# A minibinder against a bacterial TonB-dependent receptor plug domain

The binder covered a patch of a bacterial TonB-dependent receptor plug domain-containing protein where an exposed strand, carrying valine, arginine and tyrosine, lay beside short helical turns and loops. The second and third helices of the 65-residue minibinder lay across this surface. All structures and binding effects here were computed, with no experimental measurements behind them.

Target sequence: MITAEEIQSIQAATAFDAVQRLRPEFLRRGRVNVRDDTQALPVVYVDDVRYGGVDELKGIRASQVISIRYLNGADATTRYGTGHTGGALLVTTSASSTQGVESGPIRD

Starting binder sequence: MTIASVERRLERFVSGGSEEVRNMLWHVRLLKRRERRNPDAEFMRDARKLLRKYNRRIDELRAAQ

Modelled complex:
Amino acid sequence: MITAEEIQSIQAATAFDAVQRLRPEFLRRGRVNVRDDTQALPVVYVDDVRYGGVDELKGIRASQVISIRYLNGADATTRYGTGHTGGALLVTTSASSTQGVESGPIRD
Amino acid sequence: MTIASVERRLERFVSGGSEEVRNMLWHVRLLKRRERRNPDAEFMRDARKLLRKYNRRIDELRAAQ
Repeated sequence: MITAEEIQSIQAATAFDAVQRLRPEFLRRGRVNVRDDTQALPVVYVDDVRYGGVDELKGIRASQVISIRYLNGADATTRYGTGHTGGALLVTTSASSTQGVESGPIRD
Repeated sequence: MTIASVERRLERFVSGGSEEVRNMLWHVRLLKRRERRNPDAEFMRDARKLLRKYNRRIDELRAAQ
């Protein structure tokens, strides 16, 4: 799991930059060949919304990211169904509102 | 209910200055950019669930004023 502290420590600009620099293995194809590798790459979820492939991480400012978790293909398939053989990247952002320790439910 | 309609609701509400509202607005704008690229059914299904959550939250925040 990539944390906001790790992302800040490298001054990453985007979630993609953070993954590439901190956990480049999350962007590698699993066991599949190059021709099929879009299915072998993780599916990106942002606060439970399926956004698509790893390129979606480029549109997410790193400053908004609380955490990025990886689920392997088996766990992602169990949770999300078929089409997740490359796993999933679960991006939690400041917008996940209610309980995030990092975003802090302020006393409000 | 559309992504743009929830964006407009949040924009009108942001005058309160809440960090929560600003974070929701940021995410709704991200959804809007993603929708413009390809509003495929899987994305739209998940986006609609989030938008319903945000509309309920906006309603709660307004009632607490």

Binder helix 2 ran from the target's S94 and A95, past Q64 and Y51, to E56, while helix 3 covered the target's V49 and R50. A script made each candidate by applying three changes to the baseline, the best binder up to that point, and the candidate was compared with that baseline.

## The strand from V49 to Y51

Candidate 1 combined L30->F, R34->M and F43->Q. L30 and R34 had both rested against the target's Y51, with R34 also hydrogen-bonding to its backbone and forming a salt bridge with target E56; F43 had covered target V49. The candidate was predicted to bind far worse, and no reliable pose emerged. Losing the arginine's polar bonds and a hydrophobic ring together may have undermined the hold on the strand.

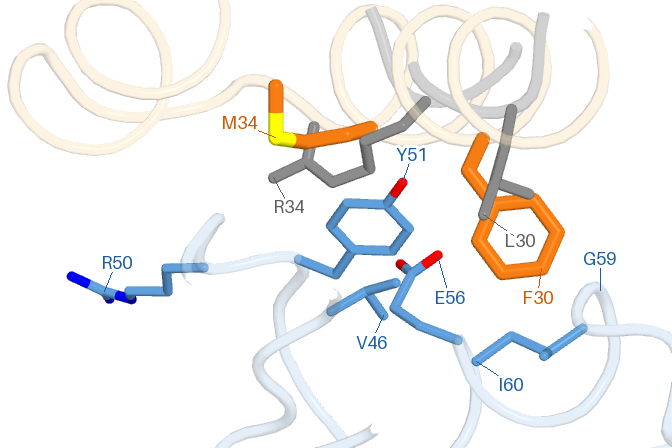
L30->F and R34->M near target Y51 and E56, with old side chains gray, new ones orange and target residues blue. Each close-up shows one of several predicted models, with close polar atoms joined by dashes; the discussion ignores those that don't recur across predictions.

Candidate 2 carried W26->Y, R34->D and D46->Y. W26 had touched target I60, Q64 and T93, R34 had held Y51 and E56, and D46 had lain against target V49 while hydrogen-bonding to the R50 backbone. Computed binding fell sharply, leaving the binder without a dependable placement. An aspartate at 34 could have repelled target E56, and tyrosine at 46 probably could not reproduce the backbone bond.

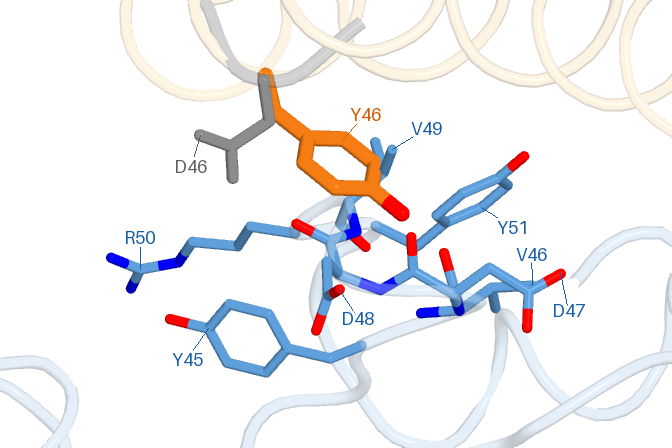
D46->Y, laid onto the baseline pose, beside target V49 and R50.

In candidate 3 the changes were E20->Y, E42->D and L50->F. E20 had lacked a steady partner, E42 had formed a salt bridge with target R50, and L50 had touched target V49. It ranked about level with the baseline, which was retained. Y20 reached target I106, D42 kept the salt bridge and F50 stayed on V49. Losses elsewhere, including W26 against target I60, may have offset the added contact.

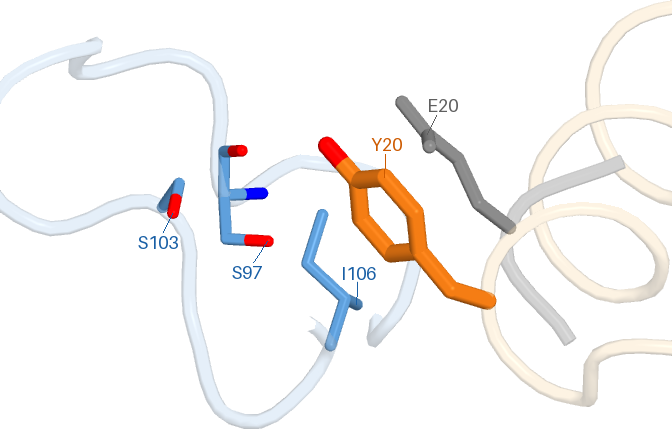
E20->Y near target S103 and I106.

## The surface from R61 and Q64 to A95

Candidate 4 brought together H27->V, E42->D and F43->L. H27 had sat among target V46, D47 and A95 and hydrogen-bonded to Y51; E42 had paired with target R50, and F43 had covered V49. It was predicted to bind far better and became the baseline, with all three changes carried forward.

V27 now met target T93, D42 preserved the salt bridge, and L43 only grazed the strand. W26 traded target I60 for R61, and R33 lost its bond to the target G59 backbone. A small nonpolar valine may have seated helix 2 more comfortably than a partly buried polar histidine, although its effect was not isolated.

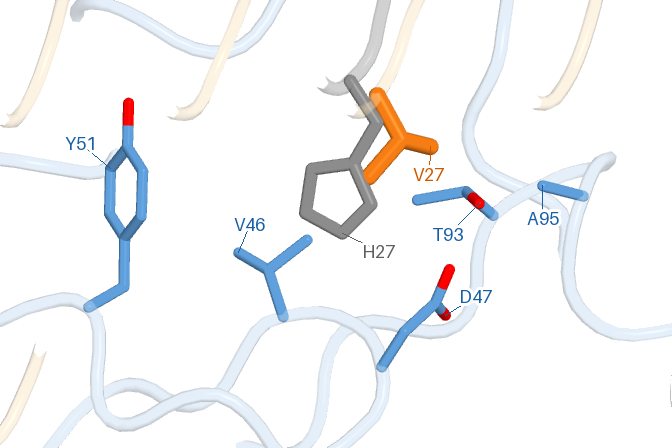
H27->V among target V46, D47, Y51, T93 and A95.

Candidate 5 introduced W26->Y, L43->F and Y54->F. W26 had leaned on target R61, Q64 and T93, whereas L43 had only skimmed the strand and Y54 had brushed target D47, A95 and Q99. The changes were expected to enhance affinity, and this candidate became the baseline.

Y26 hydrogen-bonded to the target R61 backbone while lying against R61 and Q64. The restored F43 covered target V49, and F54 settled on A95. The L30 backbone gained a hydrogen bond to target Y51, though R34 lost its salt bridge with E56. A well-placed hydroxyl and closer nonpolar contact plausibly shared the credit. Since W26->Y had also appeared in candidate 2, it evidently could not guarantee a gain.

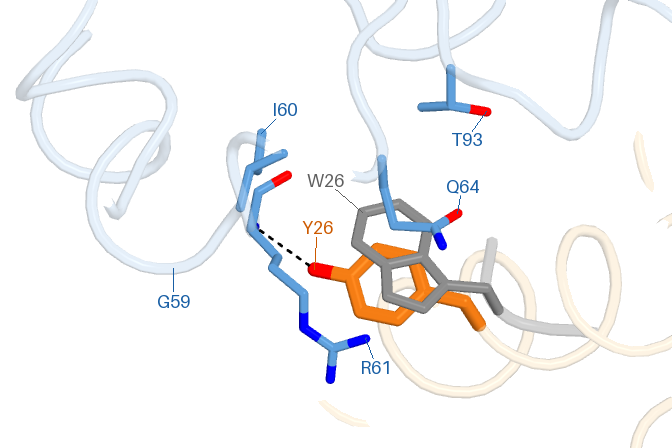
W26->Y beside target R61, Q64 and T93.

Candidate 6 had M24->L, Y26->N and A47->L. Y26 had supplied the bond to the target R61 backbone, while M24 and A47 had only brushed target A95 and V49, respectively. It ranked lower. L24 made firmer contact with A95, but F54 lost its own, and L47 remained marginal. N26 scarcely reached target Q64, suggesting that asparagine was too short to replace the tyrosine.

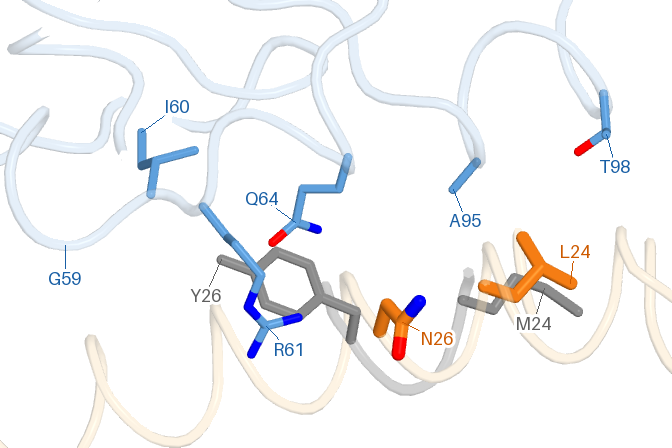
Y26->N and M24->L near target R61, Q64 and A95.

The changes in candidate 7 were N23->V, Y26->Q and L31->W. The original residues had contacted target S94 and A95, R61 and Q64, and V49, in that order. Together the changes were predicted to impair binding severely, and the model could not place the binder with confidence. A bulky tryptophan may have crowded the strand while glutamine gave up the ring at 26.

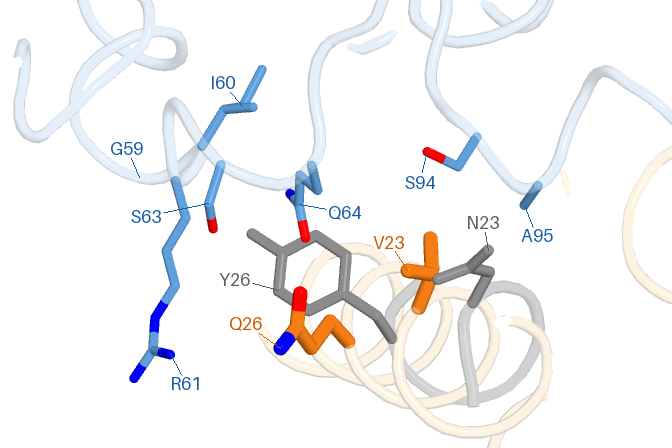
N23->V and Y26->Q near target R61, Q64, S94 and A95.

## Contacts along helices 2 and 3

Candidate 8 altered helix 3 through D46->V, K49->A and F54->N. D46 had bonded to the target R50 backbone and touched V49, F54 had rested on target A95, and K49 had had no regular partner. Computed binding went down steeply, with no trustworthy arrangement of the complex. Valine's side chain cannot hydrogen-bond and asparagine offers little nonpolar surface, so two attachment points were probably lost.

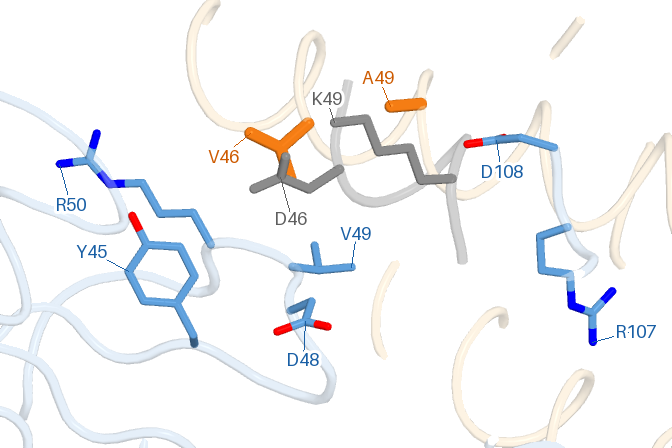
D46->V and K49->A near target D48, V49 and R50.

Candidate 9 combined N23->Q, Y26->L and R34->A. N23 had lain against target S94 and A95, and Y26 and R34 had bonded to the backbones of target R61 and Y51, respectively. This candidate ranked far lower. Q23 kept its neighbours and A34 still touched Y51, but L26 merely grazed Q64. R37 took over a bond to the Y51 backbone, which apparently did not make up for losing those from residues 26, 30 and 34.

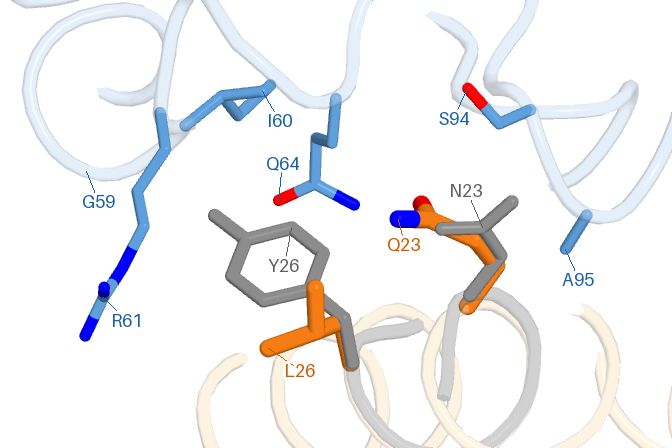
N23->Q and Y26->L near target R61, Q64, S94 and A95.

For candidate 10, the changes were V27->Q, A47->L and L50->K. V27 had fitted against target T93 and A95, L50 had contacted target D47 and V49, and A47 had been just within reach of V49. A large reduction in affinity was expected. The binder shifted: Q27 moved to target D47, K50 bonded to the D47 backbone and still touched V49, and L47 added little. Longer polar side chains at two nonpolar positions may have displaced the helices, despite the new hydrogen bond.

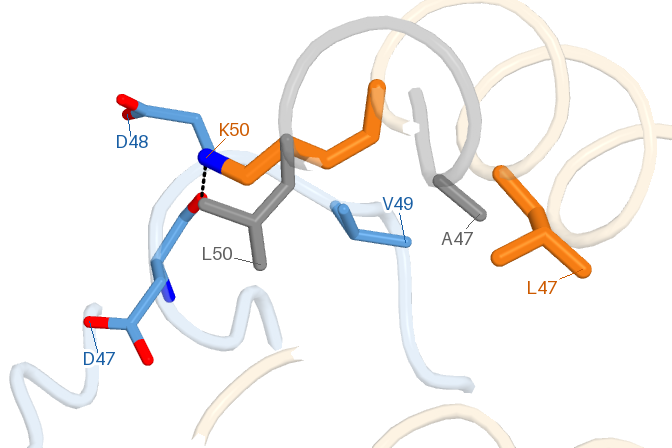
L50->K and A47->L beside target D47, D48 and V49.

Candidate 11 carried E20->Q, Y26->W and L50->E. In the baseline, E20 had touched target T98, Y26 had engaged R61 and Q64, and L50 had sat against D47 and V49. It was predicted to bind much worse. Q20 had no steady contact, and W26 met target Q64 and T93 without the R61 bond. E50 put a negative charge close to target D47, so repulsion was a likely contributor.

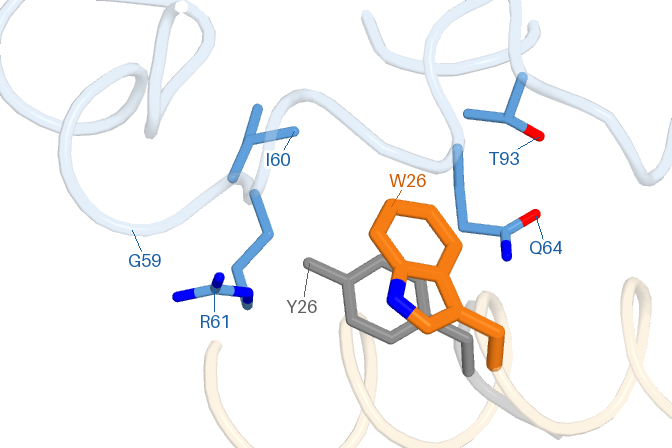
Y26->W near target R61, Q64 and T93.

Candidate 12 had L31->M, D42->I and K49->R. L31 had touched target V49, D42 had formed the salt bridge with target R50, and K49 had made no lasting contact. Computed binding was essentially unchanged, and the baseline stayed. M31 spread across target V46, V49 and Y51, I42 touched R50 without a charge pair, and R49 remained unengaged. Either the salt bridge mattered little or methionine's wider contact compensated for it.

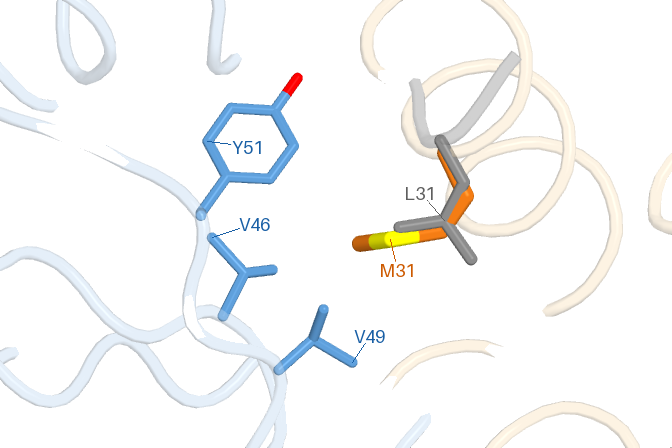
L31->M against target V46, V49 and Y51.

## The R61 loop and its neighbours

Candidate 13 joined Y26->M, L31->M and A47->Q. Y26 had been bonded to the target R61 backbone, while L31 had contacted target V49 and A47 had skimmed it. The ranking dropped a long way, and no convincing pose was found. Because M31 had been accommodated in candidate 12, suspicion fell more on the other two changes, especially the loss of the tyrosine.

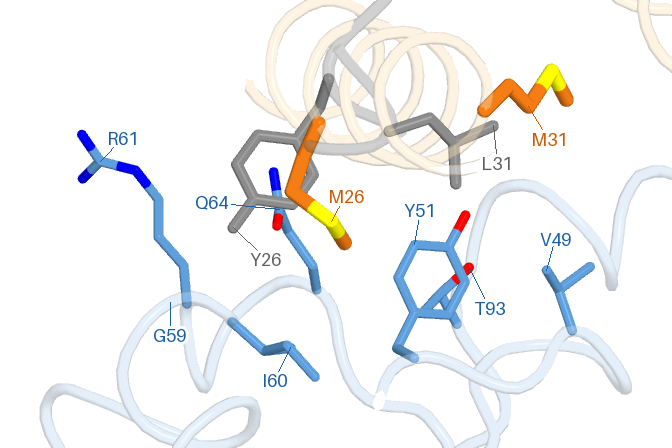
Y26->M and L31->M near target V49, Y51, R61 and Q64.

Candidate 14 used M24->Q, Y26->F and L50->F. M24 had brushed target A95, Y26 had held R61 and Q64, and L50 had touched D47 and V49. These changes were expected to reduce affinity greatly. Q24 and F50 kept their predecessors' contacts, but F26 retained only target Q64, and F54 came away from A95. Phenylalanine differs from tyrosine only by the hydroxyl, which pointed to the R61 bond as important, though the accompanying changes prevented a clean test.

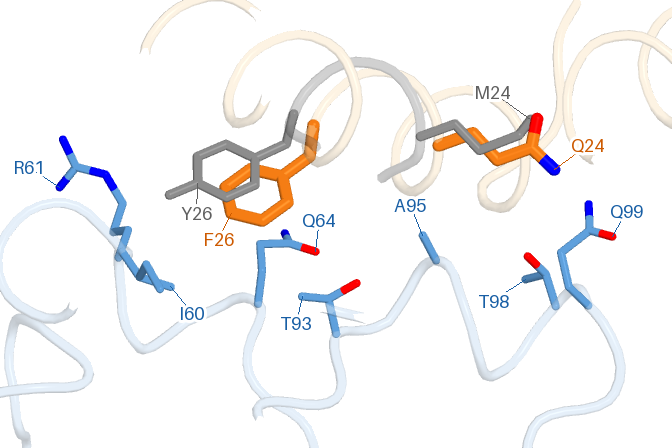
Y26->F and M24->Q near target R61, Q64 and A95.

In candidate 15, N23->F came with D42->Q and D46->I. N23 had adjoined target S94 and A95, and the two aspartates had engaged the side chain and backbone of target R50. Binding was predicted to be far worse, with the binder's position unresolved. Candidate 12 had managed without an acid at 42, so crowding at 23 or loss of the backbone bond at 46 seemed likelier causes.

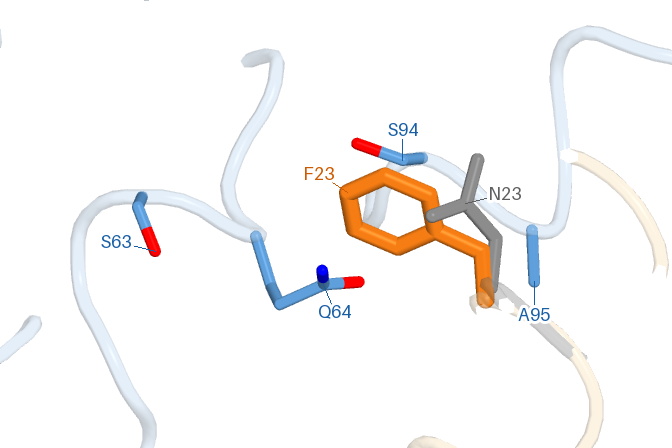
N23->F, laid onto the baseline pose, near target Q64, S94 and A95.

Candidate 16 comprised E20->Q, L30->H and K49->Q. E20 had touched target T98, and K49 had had no steady partner. L30 had nestled against target Y51 and I60, with its backbone bonded to Y51. The candidate ranked much lower and gave no reliable complex. A polar histidine may have been poorly suited to the space between those two hydrophobic side chains.

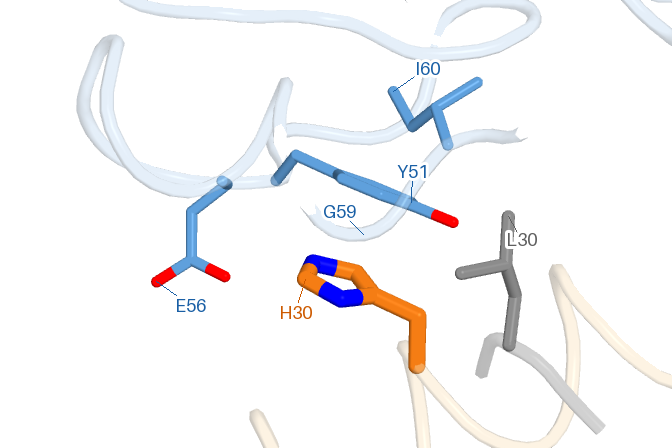
L30->H near target Y51 and I60.

Candidate 17 made the changes E20->R, Y26->H and L50->A, at positions that had contacted target T98, R61 and Q64, and D47 and V49, respectively. Computed binding declined heavily, and the pose was uncertain. Histidine probably lacked tyrosine's reach to the target backbone, while alanine would have left V49 less covered.

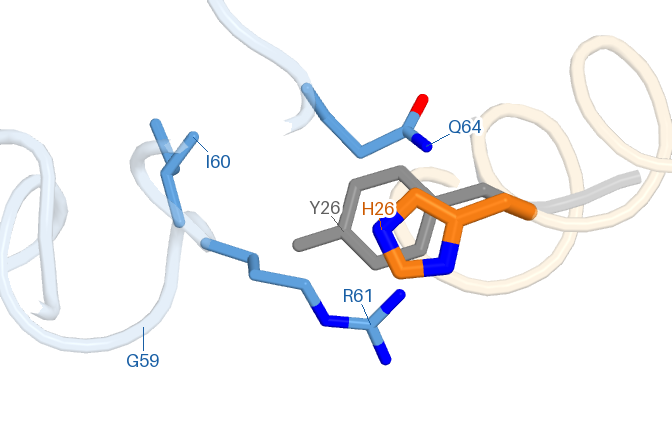
Y26->H, laid onto the baseline pose, near target R61 and Q64.

Candidate 18 combined N23->H, L31->M and F43->H. N23 had lain on target S94 and A95, and both L31 and F43 had touched target V49. The set was predicted to impair binding strongly, and it yielded no credible placement. With M31 tolerated in candidate 12, the histidines were the likelier problem, one adding a ring at 23 and the other bringing polarity against V49.

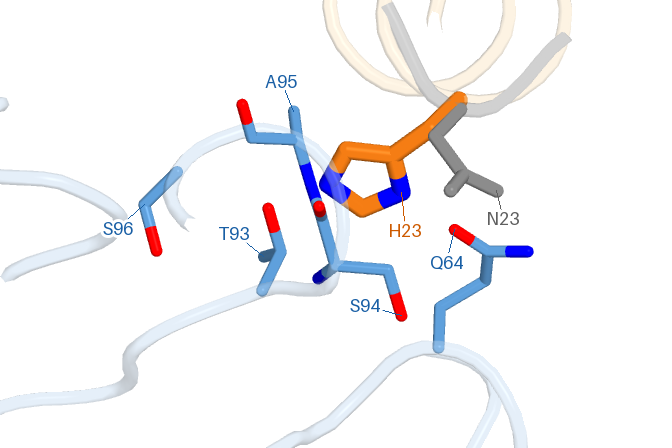
N23->H, laid onto the baseline pose, near target S94 and A95.

Candidate 19 carried M24->A, Y26->R and R33->H. M24 and R33 had lightly touched target A95 and G59, respectively, and Y26 had bonded to the R61 backbone. It ranked far below the baseline. A24 lost contact, H33 stayed marginal and R26 only grazed target Q64 and T93. The binder shifted, loosening contacts at V27, L50 and F54. Arginine presumably could not substitute for the tyrosine, and may have been repelled by target R61.

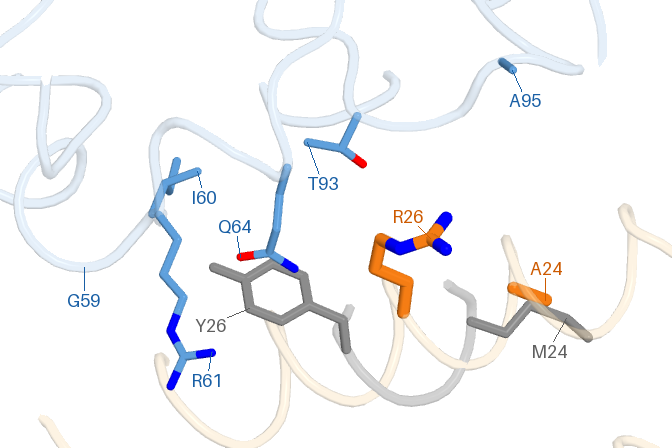
Y26->R and M24->A near target R61, Q64 and A95.

## The whole interface

Candidate 5 was the best design overall. It was predicted to bind far better than the starting binder, with a confidently modelled interface, and differed from it by W26->Y, H27->V, E42->D and Y54->F.

Final binder sequence: MTIASVERRLERFVSGGSEEVRNMLYVVRLLKRRERRNPDADFMRDARKLLRKFNRRIDELRAAQ

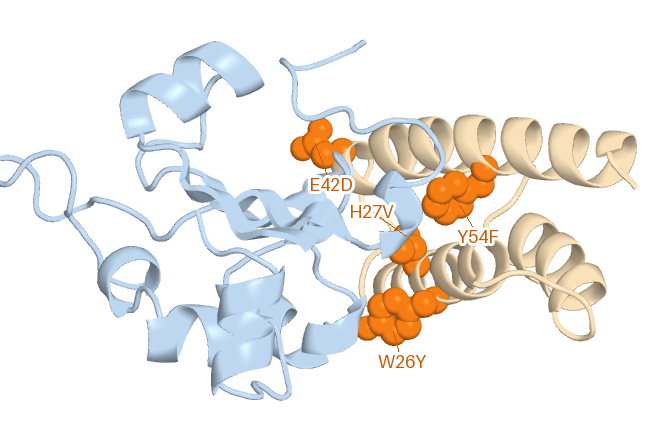
The final complex, with the target pale blue, the binder pale orange and side chains that differ from the start as orange spheres.

Since changes always came in threes, the preferences of single positions remained inferences. On helix 2, the predictions favored tyrosine at 26, bonding to the target R61 backbone, and a small nonpolar residue at 27 against target T93 and A95. They also favored keeping asparagine at 23, leucine at 30 against target Y51 and I60, and leucine or methionine at 31. Arginines at 34 and 37 served the target's Y51 backbone and E56.

On helix 3, the predictions favored hydrophobic side chains at 43 and 50 over target V49, phenylalanine at 54 against target A95, and aspartate at 46 for the target R50 backbone. Position 42 appeared more permissive. They argued against replacing Y26, even with another aromatic residue, against rings at 23, and against polar side chains at 27, 30, 43 or 50, particularly an acid beside the target's D47.